# Substitutions in a minibinder against a dinitrogenase cofactor biosynthesis protein

The target is a bacterial dinitrogenase iron-molybdenum cofactor biosynthesis domain-containing protein, or possibly one domain of it.

Target sequence: MKILITLEKDHVAPRFDLTREVLIAENKGEKVRTVILPRSSPEELCSFILAENVDLVVCGGIEETYYQYLLWKKIRVIDRVIGPAKEVLKRVIENNLKEGEIVK

The site consists mostly of target loops. One carries H11, P14 and R15, another G61, I62 and E63, a third R80 and I82, and the end of the chain adds G100, I102 and K104.

Starting 70-residue binder: GRSTITLELNGEKKTVSVEVVKEIAKSLGLSEEEAEKVAEELADAVSRGESPRSLLAMMALHFLVTELLQ

Co-folded model of the target and the binder:
Amino acid sequence: MKILITLEKDHVAPRFDLTREVLIAENKGEKVRTVILPRSSPEELCSFILAENVDLVVCGGIEETYYQYLLWKKIRVIDRVIGPAKEVLKRVIENNLKEGEIVK
Amino acid sequence: GRSTITLELNGEKKTVSVEVVKEIAKSLGLSEEEAEKVAEELADAVSRGESPRSLLAMMALHFLVTELLQ
Repeated sequence: MKILITLEKDHVAPRFDLTREVLIAENKGEKVRTVILPRSSPEELCSFILAENVDLVVCGGIEETYYQYLLWKKIRVIDRVIGPAKEVLKRVIENNLKEGEIVK
Repeated sequence: GRSTITLELNGEKKTVSVEVVKEIAKSLGLSEEEAEKVAEELADAVSRGESPRSLLAMMALHFLVTELLQ
């Protein structure tokens, strides 16, 4: 399972549409990398998500259009998450994260 | 309306005035009317133990959690 978490510094990004940096985790968190995108563009972020074969997106606020697009492409989305990205990743790997959750 | 918003963070209750939420919303470029709606939406969602749906209310919540209520 490949997990993408939108980043703003060390936290989940507040806005999917303004995201320029992402964390990508594979192999149950054993392989983690950070990618800086060329600009903040939700369309380009969606294209990147598809190109990387991401299975699950974890993000903050996301416009309905992009949420439904990702679902249509069979990508799961856990949205409206707030918290440090590393703690959020741990919760995702433990299958213990839901939309709208504040992680500390 | 409510005058305060109470969040639970790490098992602790943290309270902020609605006026602080409105000031955050205005700092994000919202009008007084829009800031009022954001504060109402956030207060309502939080009273139900939920996160707000709108992007601006989520952004205000993010700011509260990460910058003010730590």

The binder meets the site mainly through helix 3, using L55, M58, M59, L61, H62, V65 and T66. Its loop residues S51 and R53 lie by target R80, while its L9 and N10 reach target I102 and K104. All structures and effects on binding here are computed rather than measured. Each mutant is made from, and compared with, the best design so far.

## M59E

With M59E in binder helix 3, predicted binding is stronger. Methionine rests against target R15, and glutamate keeps that contact while adding a salt bridge. Pairing the arginine with an opposite charge is the likely source of the gain. M59E is carried forward.

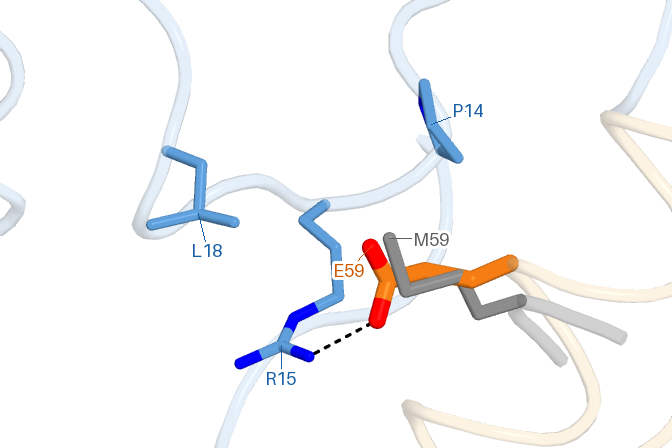
Binder M59E, with the old side chain in gray, the new one in orange, and target P14, R15 and L18 in blue. Each close-up shows one of several predicted models, with close polar atoms joined by dashes; the discussion ignores those that don't recur across predictions.

## H62V and T66H

The helix 3 pair H62V and T66H is predicted to be deleterious. Valine keeps the contact with target P14 and adds target I82, and the new histidine meets target H11 as threonine does. Binder S51 fits less closely against target G100, but the contacts offer no clear explanation. Neither substitution is kept.

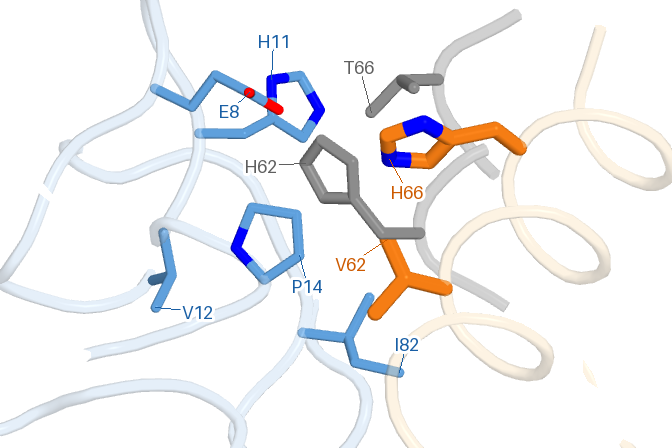
Binder H62V and T66H beside target H11, P14 and I82.

## M58H

M58H, in helix 3, is predicted to be neutral. Like methionine, histidine lies against target R80 and I82, and it also reaches target G60 and G61. Binder S51 meanwhile loses its hydrogen bond to the backbone of target G100, so gains and losses may cancel. The binder keeps M58.

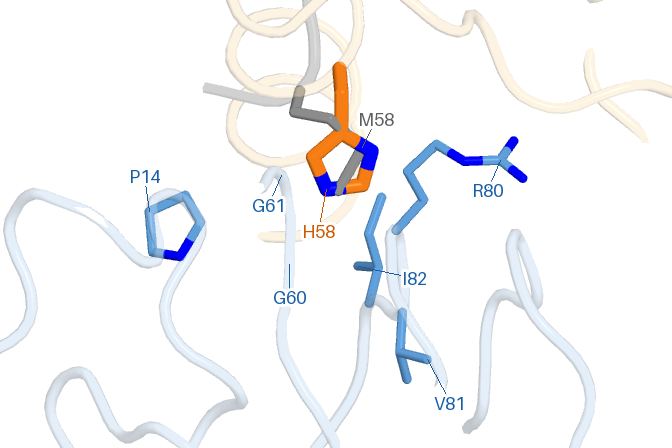
Binder M58H among target G60, G61, R80 and I82.

## L61K

The modelled interaction is about the same with L61K in helix 3. Lysine retains leucine's contact with target I82 and adds target I102, plausibly because its long aliphatic stem can stand in for a hydrophobic side chain. Binder M58 gains target G61, while binder S51 loses its hold on target G100. The substitution is not adopted.

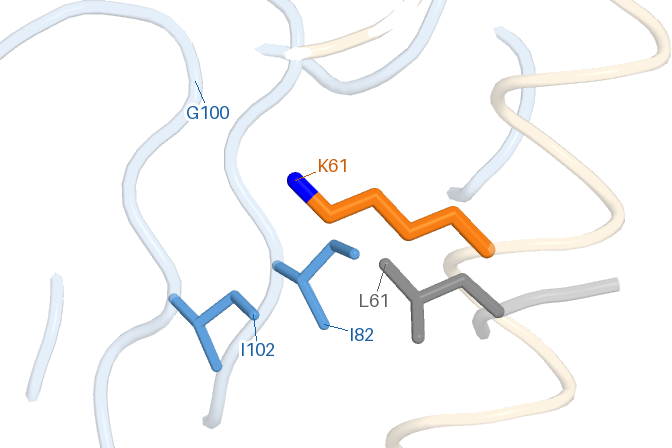
Binder L61K near target I82, G100 and I102.

## M58N

M58N is expected to reduce affinity. Methionine spans target R80 and I82, whereas asparagine reaches only R80. Since the neutral histidine mutant touches both, asparagine is probably too short to cover the hydrophobic isoleucine. Methionine stays.

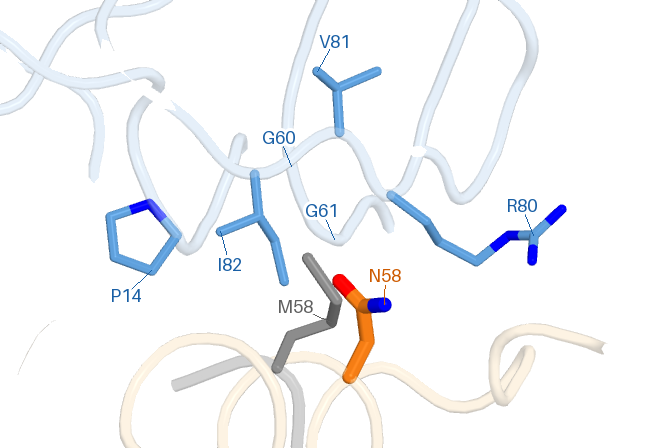
Binder M58N with target G61, R80 and I82.

## P52Y

Predicted binding is much weaker with P52Y, in the binder loop before helix 3. Proline only grazes target R80, and the mutant cannot be placed reliably on the target, so its contacts are unknown. Proline may shape this loop, or the tyrosine ring may lack room. The binder retains P52.

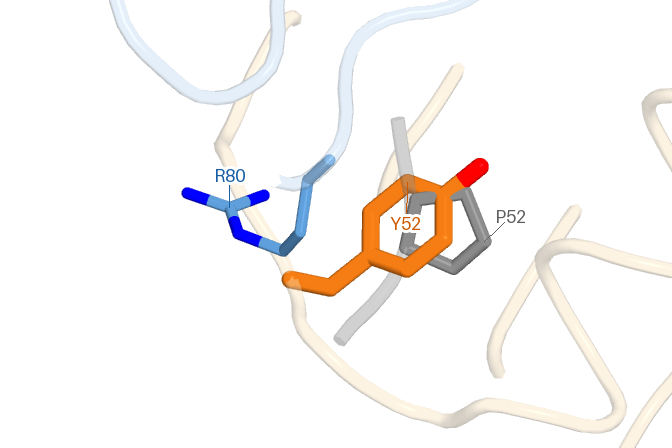
Binder P52Y, laid onto the earlier design's pose, next to target R80.

## L9Y and L61V

Combining L9Y in strand 1 with L61V in helix 3 makes the modelled interaction weaker. Binder L9 leans on target I102, but tyrosine finds no stable partner. Valine, like leucine, still touches target I82. The lost hydrophobic contact at binder position 9 is a plausible cause, although the smaller valine could also contribute. Both leucines remain.

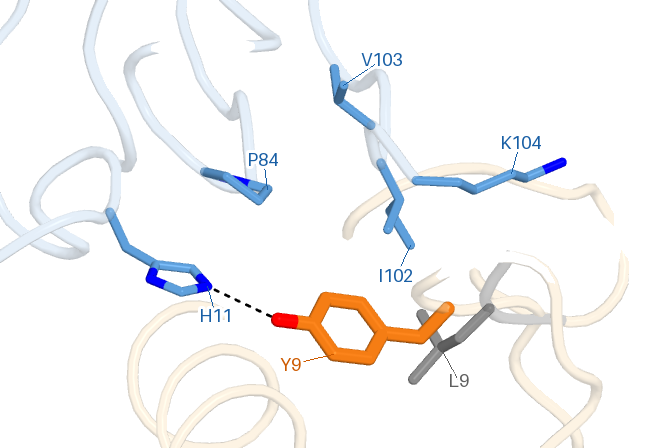
Binder L9Y near target H11, I102 and K104.

## H62Y and V65S

Together, H62Y and V65S in helix 3 are expected to reduce affinity sharply. Tyrosine preserves the contact with target P14 and extends to target I82. Binder V65 sits against that isoleucine, whereas serine only brushes it and target I102. A small polar group probably covers this hydrophobic patch poorly, but its effect cannot be separated from that of the larger ring. The pair is dropped.

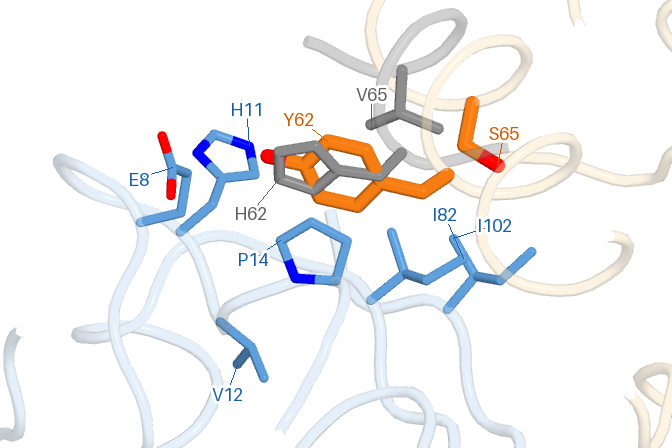
Binder H62Y and V65S facing target P14, I82 and I102.

## S51T and L55W

The mutant with S51T in the loop and L55W in helix 3 has much weaker predicted binding. Threonine still hydrogen-bonds to target R80 and G100, though the R80 bond no longer comes from the binder backbone. Tryptophan meets the same target residues as leucine: R15, G61, I62 and E63. Binder R53 loses its contact with target R80. Added bulk at either position may disturb how the loop and helix sit, and neither change is kept.

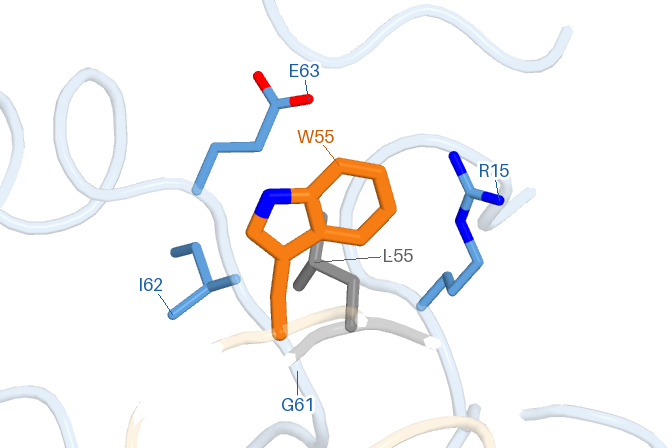
Binder L55W against target R15, G61, I62 and E63.

## L55P

L55P is predicted to be beneficial. Proline keeps leucine's contacts with target R15, G61, I62 and E63, while binder M58 gains target G61 and binder E59 gains target P14. Proline is often well suited to the first turn of a helix, and its compact ring may let helix 3 settle closer. L55P joins M59E in the best design so far.

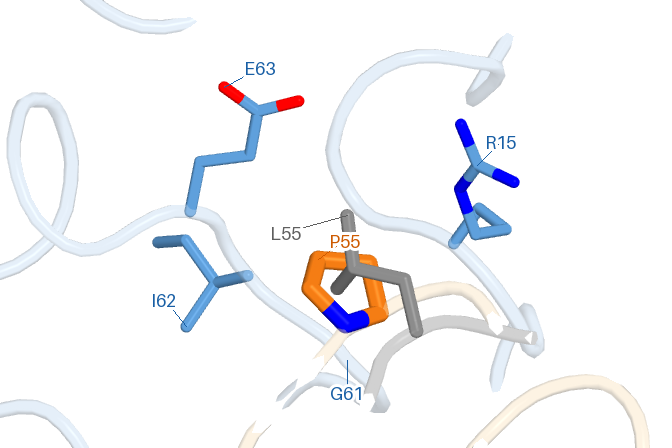
Binder L55P against target R15, G61, I62 and E63.

## S51G and M58Q

With S51G and M58Q, the modelled interaction gets much weaker. Glycine loses serine's hydrogen bonds to target R80 and G100. Glutamine bonds to the backbone of target R80 but gives up target I82, as asparagine does. A salt bridge from binder R53 to target E64 also disappears, along with the contact between binder E59 and target P14. A looser loop and poorer hydrophobic cover may both contribute. The pair is set aside.

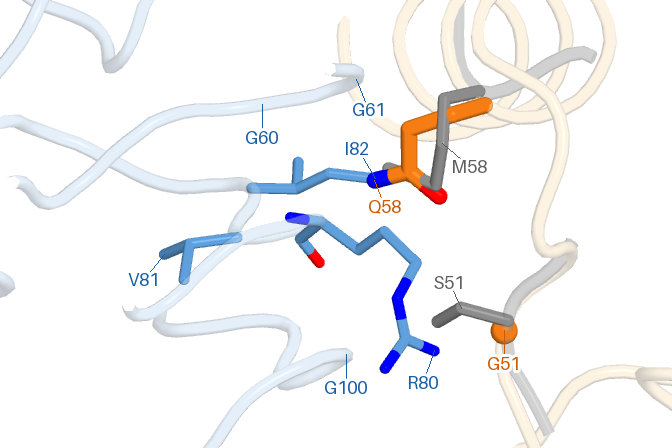
Binder S51G and M58Q with target G61, R80, I82 and G100.

## P52Y and P55Q

Replacing two binder prolines through P52Y and P55Q is predicted to be strongly deleterious. No dependable bound arrangement emerges, so there are no new contacts to interpret. P52Y alone has a similar effect on an earlier design, which leaves glutamine's share unknown. Both prolines stay.

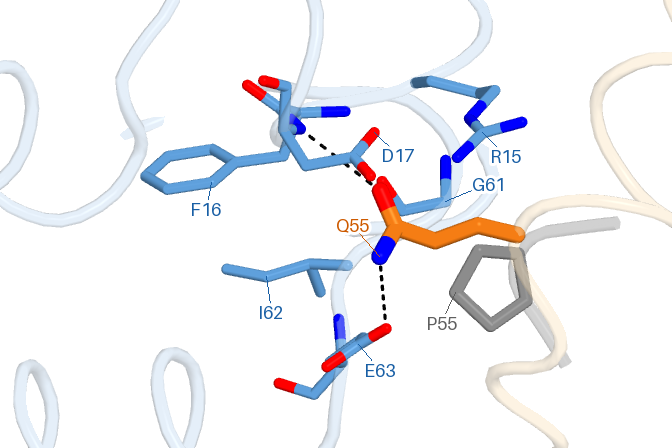
Binder P55Q with target R15, G61, I62 and E63.

## S51K

S51K is expected to reduce affinity greatly. Lysine keeps the hydrogen bonds to target R80 and G100 and reaches target I102. However, it no longer nestles against R80, and binder R53 loses its salt bridge to target E64. A long, positive side chain near the target arginine may shift the loop, though the contacts only partly explain so large a loss. Serine is retained.

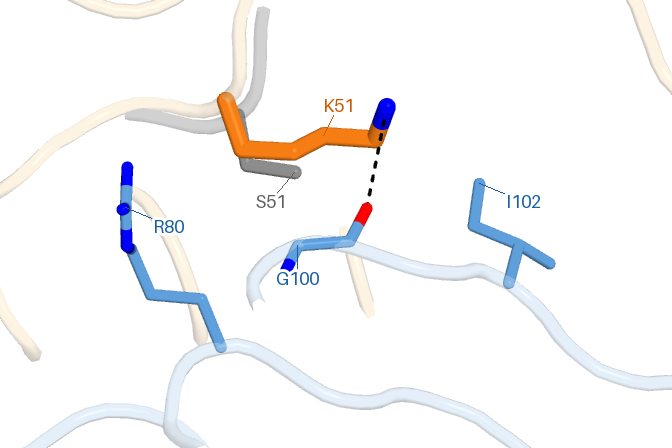
Binder S51K beside target R80, G100 and I102.

## P55R

Predicted binding is far weaker with P55R. Proline fits between target R15 and the target's G61–E63 loop, while the arginine mutant has no trustworthy placement. Crowding, repulsion from target R15 and loss of proline's rigidity are all possible reasons. The binder keeps P55.

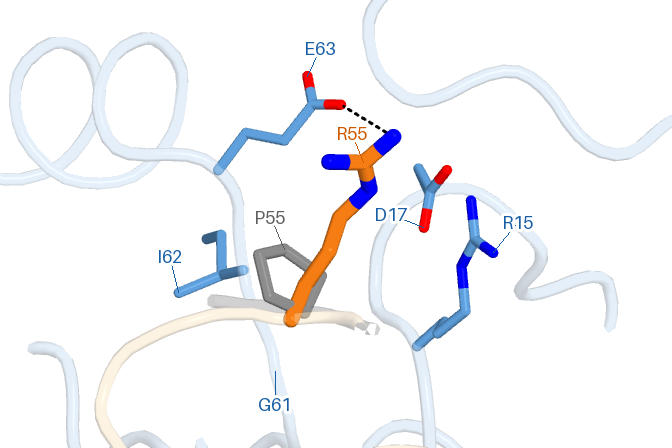
Binder P55R with target R15, D17, G61, I62 and E63.

## L56E and T66V

The helix 3 substitutions L56E and T66V are together expected to enhance affinity. Glutamate, like leucine, only skims target R15. Threonine makes marginal contact with target H11 and I82, whereas valine rests against H11. Binder S51 fits less closely against target R80. Better nonpolar contact with the histidine, longer-range attraction to target R15, or both could explain the gain. Both substitutions are carried forward.

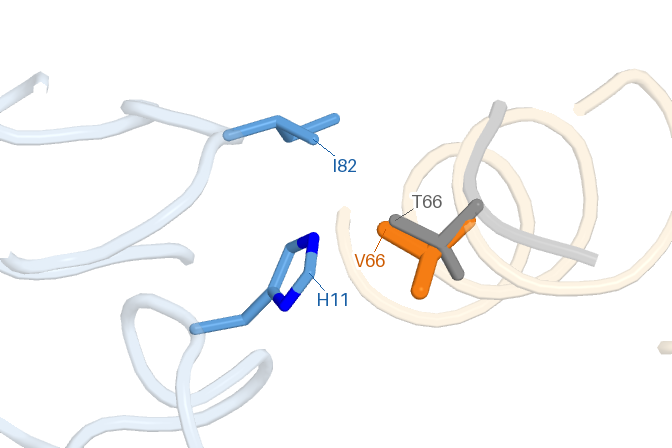
Binder T66V next to target H11 and I82.

## P55E and E56H

The modelled interaction gets weaker with P55E and E56H. Glutamate keeps proline's contacts with target R15, G61 and E63, but loses target I62 and brings a negative charge close to E63. Histidine, like the glutamate it replaces, hardly reaches target R15. Repulsion and poorer fit at binder position 55 are plausible causes, though removing the charge at 56 may matter too. Neither is adopted.

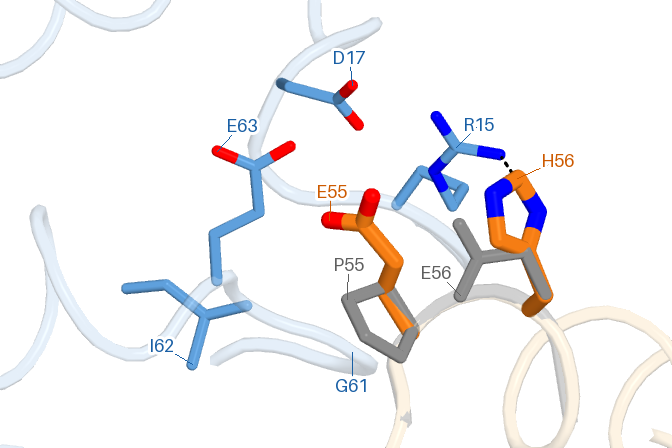
Binder P55E and E56H near target R15, G61, I62 and E63.

## The final design and what the target wants

The best design overall carries L55P, L56E, M59E and T66V. Its predicted binding is much stronger than that of the start, and its interface is modelled with confidence.

Final sequence: GRSTITLELNGEKKTVSVEVVKEIAKSLGLSEEEAEKVAEELADAVSRGESPRSPEAMEALHFLVVELLQ

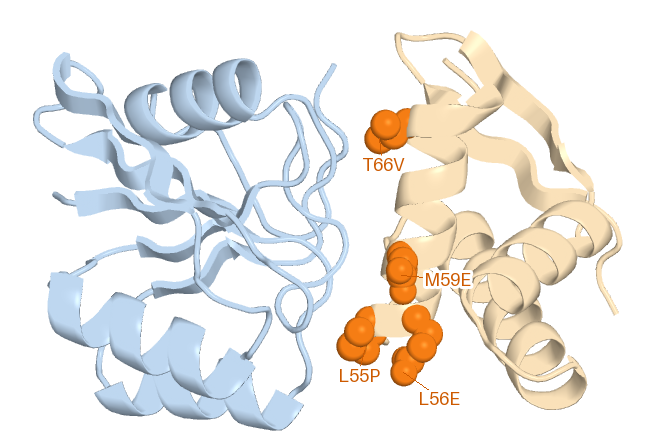
The final complex, with the target in pale blue, the binder in pale orange, and side chains that differ from the start as orange spheres.

The predictions favor a binder helix with a compact proline at 55 against the target's G61–E63 loop and a glutamate at 59 paired with target R15. Each is supported by a single substitution. Binder E56 and V66 are favored as a pair.

Around target I82 and I102, the predictions favor hydrophobic cover. Binder position 58 appears to need enough reach to span target R80 and I82, as methionine and histidine do, and position 61 accepts leucine or lysine. Binder L9, H62 and V65 seem worth keeping, though that evidence comes from double mutants. In the binder loop, S51 and P52 are preferred over every replacement tried.

The clearest binder choices to avoid are lysine at 51, tyrosine at 52, arginine at 55 and asparagine at 58. Double mutants also caution against tryptophan or glutamate at 55 and serine at 65. Extra contacts alone do not ensure stronger predicted binding, which seems to depend more on matched charge and close fit.